# Reading a minibinder interface, one round at a time

The surface covered by this binder is mostly loops, rich in proline and histidine, alongside strand residues that include valines and a cysteine. It belongs to a catechol 2,3-dioxygenase-like lactoylglutathione lyase family enzyme from Actinomycetospora. The binder is an 89-residue helical miniprotein.

Target sequence: MTSTDSRPAFGGFHHVAVTASDVETSVAWYQRVFGMDRLPPRFPHHGPDAKGYATVLVEPETGMCLAVEHHPDNDGVPADELRCGVDHIAFAMVSRDAMDSWASWLDSLGIAHSGVVDATDPAPYSALVFRDPDNVQLELFHMDQG

Starting binder: SELARRLARAALSGGDGGDFSVEEQKKTLTPEEIDELIAEVLAYDDDDDREFAEEFASLLQWFKDKGIKLTVANAIWFAYLFREKVAQR

A model of the two together, with the target as the first chain:
Amino acid sequence: MTSTDSRPAFGGFHHVAVTASDVETSVAWYQRVFGMDRLPPRFPHHGPDAKGYATVLVEPETGMCLAVEHHPDNDGVPADELRCGVDHIAFAMVSRDAMDSWASWLDSLGIAHSGVVDATDPAPYSALVFRDPDNVQLELFHMDQG
Amino acid sequence: SELARRLARAALSGGDGGDFSVEEQKKTLTPEEIDELIAEVLAYDDDDDREFAEEFASLLQWFKDKGIKLTVANAIWFAYLFREKVAQR
């Protein structure tokens, strides 16, 4: 029995959902960039006054899921991390060499990005940032775990 | 198998994973476990669940055929999503 002072256990992040102004454009983009596979059906939203649907993408090697959400009342305003909310989504890179390979991959797709930025303070890491079709900030991140 | 029976029960209960620990939910199903899960789901004899069971089994087969990694956690979540989708009809 947990005490009233202890939070229950949980399993970390389960999935991420992004709102898209054009779901089919965003699904195709995530499939092209990340090699994700689309679950065949759409999943209507449920609840009082629910509208729209989710399309679920799964990355086949990791099992990572990303939902692309359609809201009919979406106003089409791009994401802006200066507004309170989620600032960015970071994806783990398996090595520093993978950062350079991903930069070349994004170049081959014609997708603008920051280039790989290497930092040493307070500890070594590498980052590369770019945007999805609705300007959601995406980050590729590598830190040597030892 | 016990895993397949437990997971089928969770799926048929609308994606209720309450009996699975965090560590269990991270496990990846093998192709053999996916086959067992399909069989357990389709063997359920409640006519009210037949449409869900067939659609969910079809999804599970799709994962296996494409070689897409399927965790226990995701199987439970997809069962919830498919149950909700069928319930709208």

All structures and binding effects here come from computation, not experiment. Each round makes substitutions in the working design, the best binder up to that point, and is judged against it.

## 1. V22I and E84Q

Binder V22, in helix 2, rests on target F10 and G11, while E84, in helix 5, lies against target H46. What follows from V22I with E84Q?

Predicted binding is improved, and both substitutions enter the working design. I22 also reaches target A9, whereas Q84 only grazes H46. The extra nonpolar contact or the removal of a charge could be responsible, but neither is tested alone.

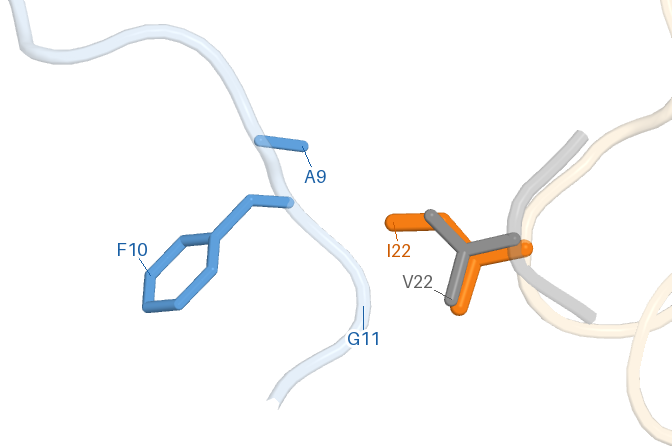
V22I beside target A9, F10 and G11, with the old side chain gray, the new one orange and target residues blue. Each close-up shows one of several predicted models, with close polar atoms joined by dashes; the text goes by what most predictions agree on, which may be fewer bonds.

## 2. L81A

Binder L81, in helix 5, leans on target F43. How does L81A compare?

It underperforms in silico. Alanine still touches F43, but its single methyl group probably covers the ring less well than leucine does.

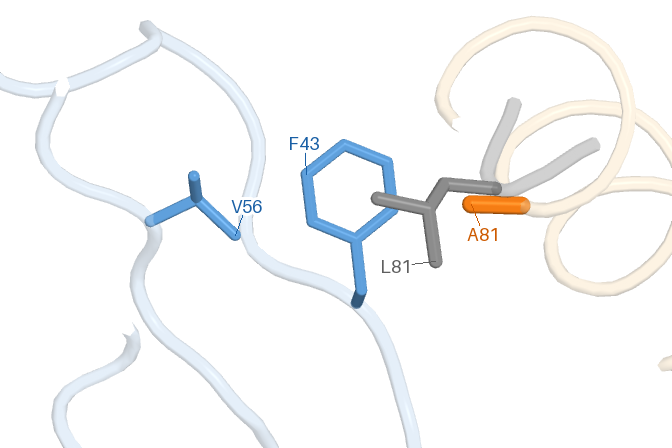
L81A with target F43 and V56.

## 3. I22V and W62Y

Binder I22 meets target A9 to G11, and W62, in helix 4, spreads across target D37, R38, L39 and P40. What do I22V and W62Y do together?

Predicted binding is much weaker. V22 gives up A9, and Y62 merely brushes D37 and R38. Target L39 loses binder L59 and gains F63. Tyrosine's smaller ring plausibly cannot span this loop, though the return to valine may share the blame.

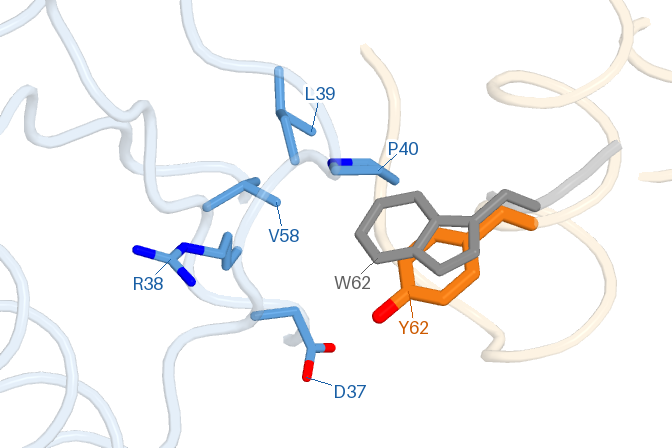
W62Y with target D37 to P40 and V58.

## 4. F63T

Binder F63, in helix 4, touches target V58. What is the effect of F63T?

The substitution is predicted to be harmless, but with no clear gain, F63 stays. Threonine has no lasting target contact, and binder K69 loses target G63. Meanwhile binder K66 forms a salt bridge with target D37, which may offset the missing ring.

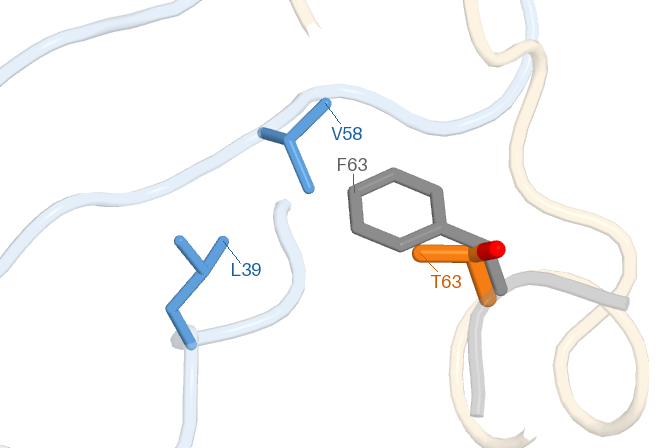
F63T near target L39 and V58.

## 5. W77T

Binder W77, in helix 5, sits against target H14, H15, V56 and C65. How does the design respond to W77T?

This is expected to hurt badly, and the binder can no longer be placed on the target with confidence. Tryptophan's broad ring system likely anchors the helix across loop and strand residues that a small threonine cannot bridge.

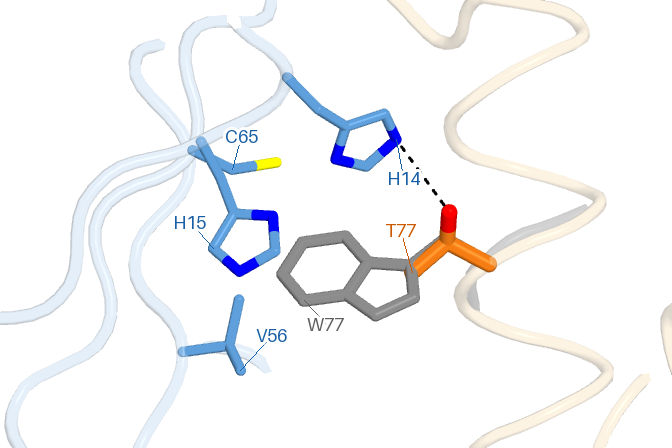
W77T with target H14, H15, V56 and C65.

## 6. I22W and K66Y

Binder I22 lies along target A9 to G11, and K66, in helix 4, just reaches target D37. Where do I22W and K66Y leave the design?

Predicted binding is reduced. W22 keeps F10 and G11 but misses A9, and Y66 finds no steady partner. Tryptophan may fit this loop poorly, or the positive charge near D37 may be missed.

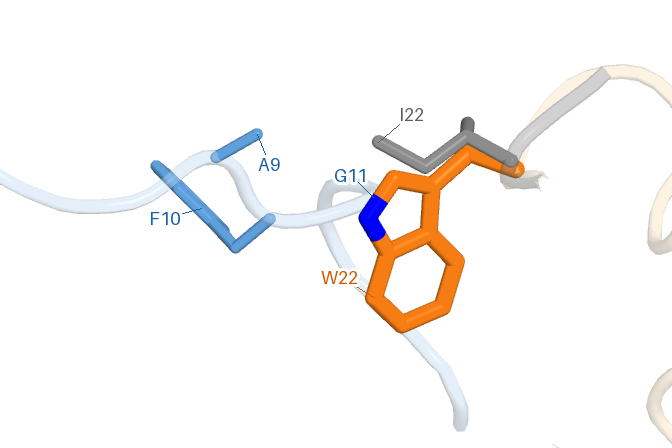
I22W beside target A9, F10 and G11.

## 7. F82I

Binder F82, in helix 5, contacts target P41 and F43. What happens with F82I?

The variant outperforms in silico and becomes the working design. I82 only skims F43, while binder F63 gains target L39. A smaller side chain may let the neighboring surfaces settle together, so less contact at one position need not be a loss.

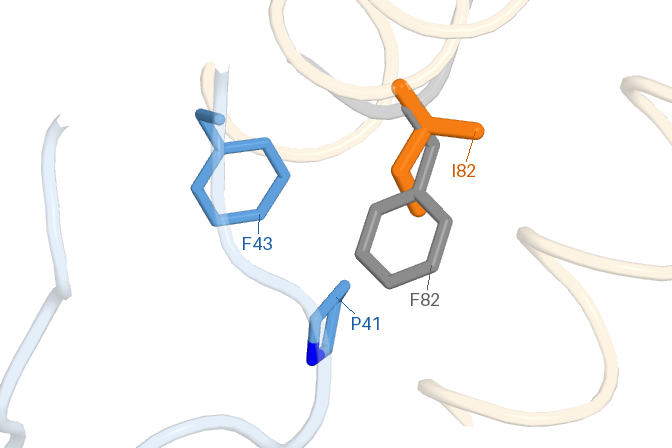
F82I with target P41 and F43.

## 8. K69E and F78D

Binder K69, in a loop, shares a backbone hydrogen bond with target P60 and lies against E61, T62 and G63. Binder F78, in helix 5, covers target L39 and C65. What comes of K69E plus F78D?

The pair is predicted to be very harmful, leaving no reliable bound arrangement. Aspartate would put a charge on a nonpolar patch, and glutamate could repel target E61. Either might account for the result.

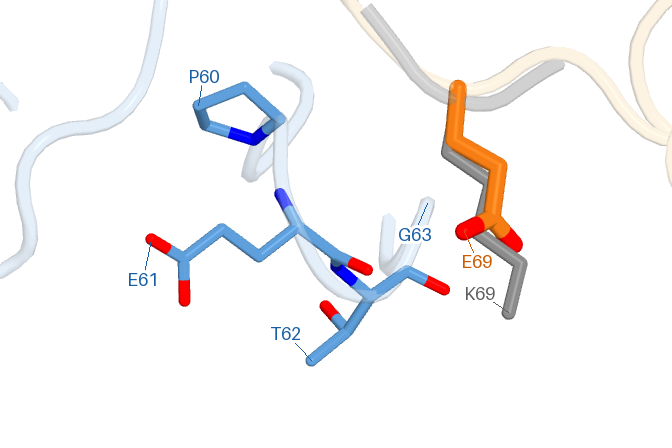
K69E, overlaid on the working design's pose, with target P60 to G63.

## 9. E55D and K69R

Binder E55, in helix 4, has no regular target partner, while K69 runs along target P60 to G63. How do E55D and K69R fare?

Predicted binding is essentially unchanged, so neither is kept. D55 also stays clear of the target, R69 reproduces lysine's contacts, and binder K85 gains a hydrogen bond to the backbone of target R42. Both substitutions preserve charge, which probably explains the tolerance.

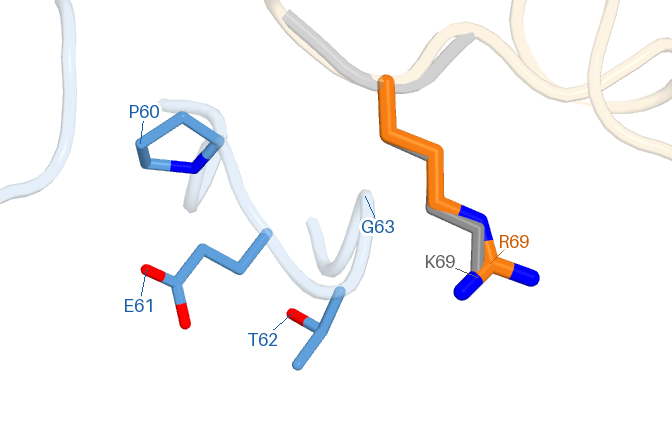
K69R alongside target P60 to G63.

## 10. K69L and Q84N

Binder K69 follows the same target stretch, and Q84 now hydrogen-bonds to target H46. What do K69L and Q84N bring?

The variant performs about equally in silico and is not adopted. L69 retains the backbone bond and the packing, suggesting that a positive charge is dispensable here. N84 still bonds to H46, rests against it and adds a bond to the backbone of target P44, which binder Q88 also touches. Opposing effects could be cancelling.

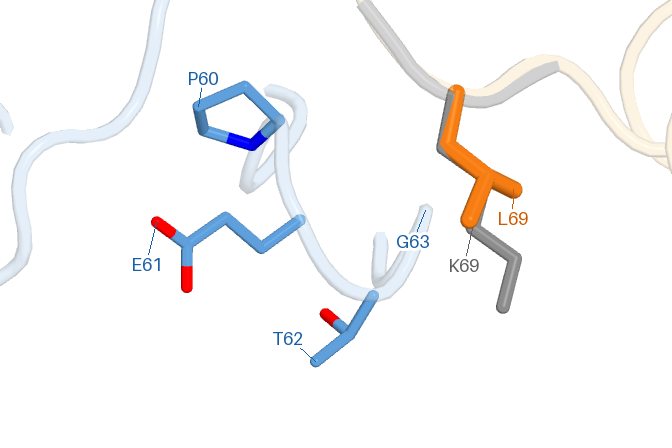
K69L alongside target P60 to G63.

## 11. K69Q

Binder K69 bonds to target P60 through its backbone and nestles against E61 to G63. What does K69Q do on its own?

Predicted binding is weaker. Q69 keeps the P60 bond and adds one to the backbone of E61, but the packing disappears. Lysine, arginine and leucine all offer more hydrocarbon surface, which seems to matter more than the added bond.

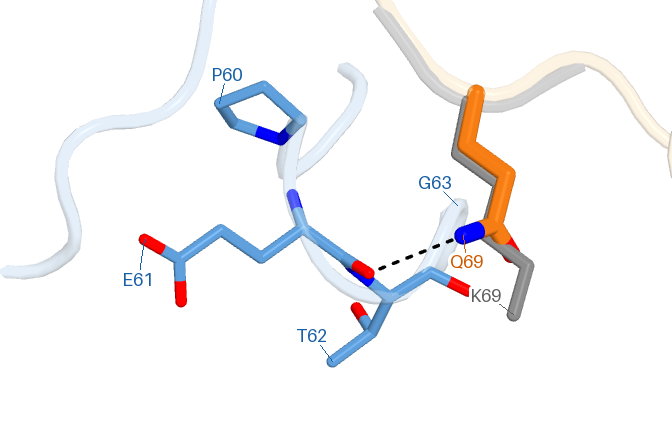
K69Q alongside target P60 to G63.

## 12. Q88K

Binder Q88, in helix 5, hydrogen-bonds to the backbone of target H45. What is the result of Q88K?

It is expected neither to help nor to hurt, and Q88 remains. Lysine keeps the H45 bond, reaches the backbone of target A50 and touches P44. Such contacts near the binder's tip may be too exposed to water to add much.

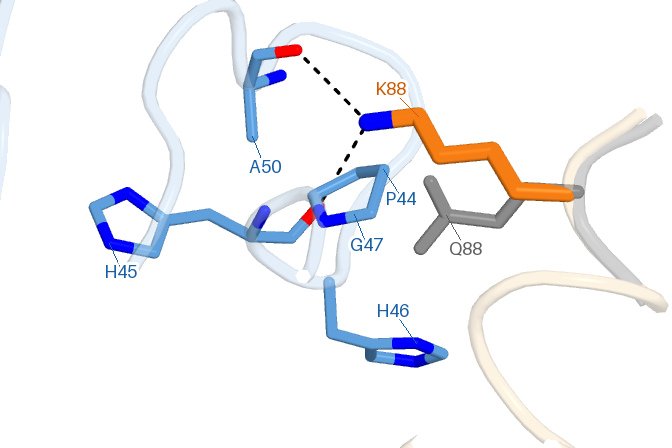
Q88K with target P44, H45, H46, G47 and A50.

## 13. I68M

Binder I68, in a loop, fits against target D37, V58 and P60. How does I68M perform?

It is predicted to be harmful. Methionine meets the same residues, but binder W62 loses a contact with target V58, and K69 loses E61. Branched, less flexible isoleucine may hold its neighbors in place better.

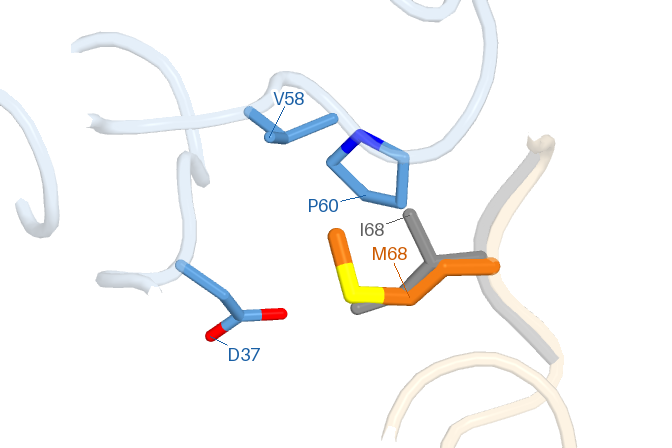
I68M with target D37, V58 and P60.

## 14. L59E and L81N

Binder L59, in helix 4, touches target L39, and L81 touches target F43. What happens with L59E and L81N combined?

The variant underperforms by a wide margin in silico. E59 contacts L39 and P41, and both N81 and binder I82 meet F43, but the W62 contact with target V58 and the Q84 bond to target H46 vanish. Polar groups against nonpolar partners probably pay for shedding water, though the cost cannot be divided between the substitutions.

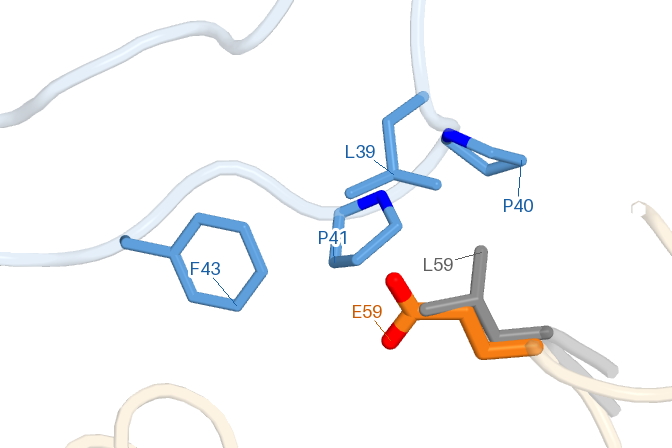
L59E with target L39, P40, P41 and F43.

## 15. E55V and W62V

Binder E55 makes no consistent target contact, while W62 spans target D37 to P40 and V58. What do E55V and W62V yield?

Predicted binding is sharply reduced, and the modelled placement becomes uncertain. Losing tryptophan's wide surface is the likelier cause, in keeping with round 3, but neither round changes W62 alone.

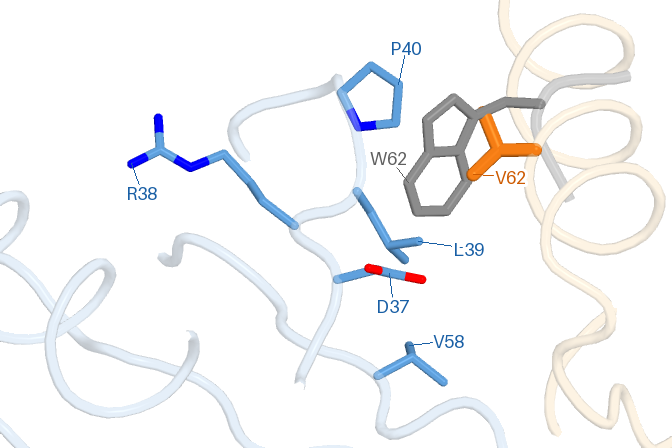
W62V with target D37 to P40 and V58.

## 16. L59K

Binder L59 makes a leucine-to-leucine contact with target L39. How does L59K turn out?

It is expected to hurt greatly, and no dependable complex emerges. Together with round 14, this suggests that the spot beside L39 suits a nonpolar side chain and rejects charge of either sign.

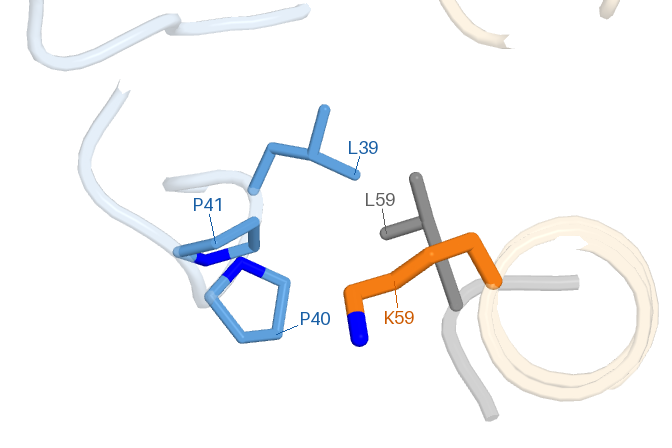
L59K near target L39, P40 and P41.

## 17. I82W

Binder I82 makes only glancing contact with target F43. What does I82W change?

Predicted binding is far weaker. W82 presses on target P41 and F43, and binder Y80 gains target H46. However, binder L59, W62 and Q84 lose their links to target L39, V58 and H46, respectively. Isoleucine leads phenylalanine here and tryptophan trails, suggesting that bulk pries the surrounding interface apart.

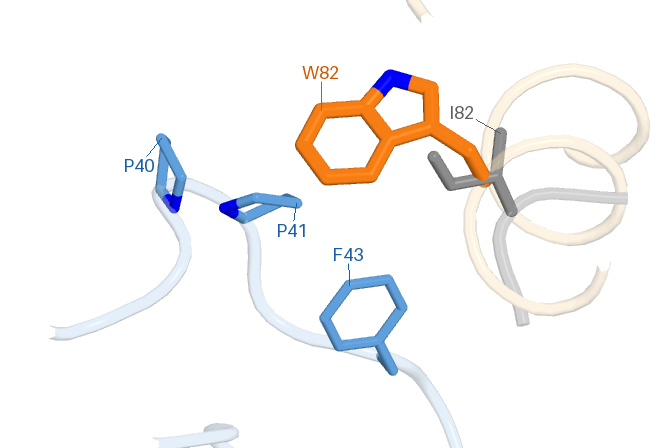
I82W with target P40, P41 and F43.

## 18. E55F and F63K

Binder E55 lacks a stable target contact, and F63 now rests on target L39 and V58. What is the outcome of E55F with F63K?

The combination is predicted to be severely harmful, with no trustworthy binding position. Threonine is tolerated at 63 in round 4, so losing the ring alone seems an unlikely explanation. A charge beside nonpolar residues may be at fault, or E55F may disturb the binder itself.

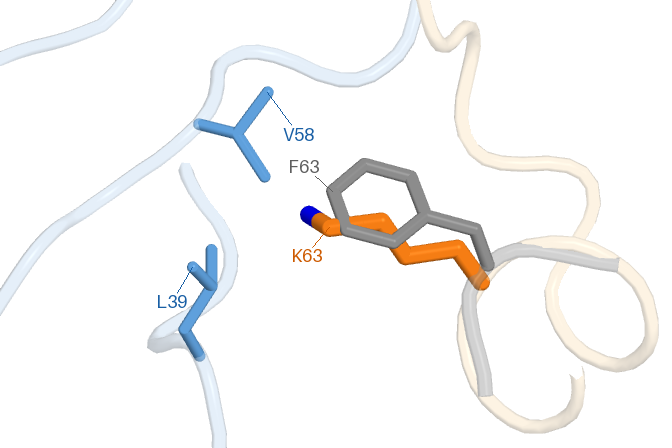
F63K, overlaid on the working design's pose, with target L39 and V58.

## The resulting design

The best design overall comes from round 7 and carries V22I, E84Q and F82I. Its predicted binding is much stronger than the starting binder's, and its interface is modelled with confidence.

Final binder: SELARRLARAALSGGDGGDFSIEEQKKTLTPEEIDELIAEVLAYDDDDDREFAEEFASLLQWFKDKGIKLTVANAIWFAYLIRQKVAQR

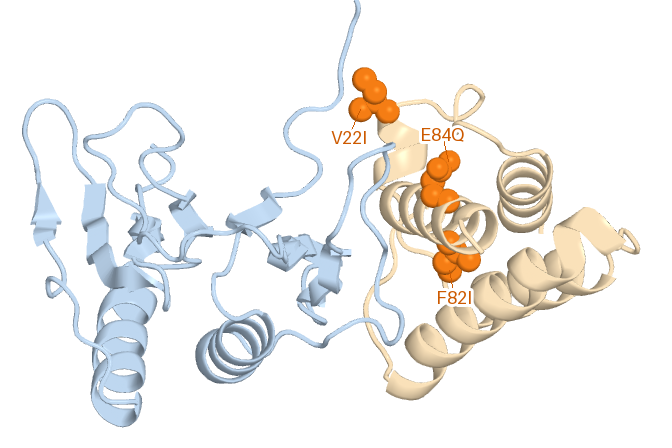
The final complex, with the target pale blue, the binder pale orange and the side chains that differ from the start as orange spheres.

## What this target wants from a binder

The predictions favor a nonpolar core. Single substitutions support binder W77 against target H14, H15, V56 and C65, L59 against L39, L81 against F43, and I68 against V58 and P60. Binder W62 over the target's D37 to P40 loop and F78 over L39 and C65 also appear important, although that evidence comes from paired substitutions.

Size has to match the site. Isoleucine is favored over aromatic rings at binder position 82, and it appears to suit position 22, beside target A9 to G11. Position 69 bonds to target P60 through its backbone and seems to need hydrocarbon surface, which lysine, arginine or leucine can supply. Toward the edge, glutamine or asparagine at 84 can bond to target H46, and glutamine or lysine serves at 88.

The predictions argue against shrinking the tryptophans or L81, adding bulk at 82, and placing charges near target L39, V58 and C65. Extra contacts are not a dependable gain, especially when the surrounding packing is lost.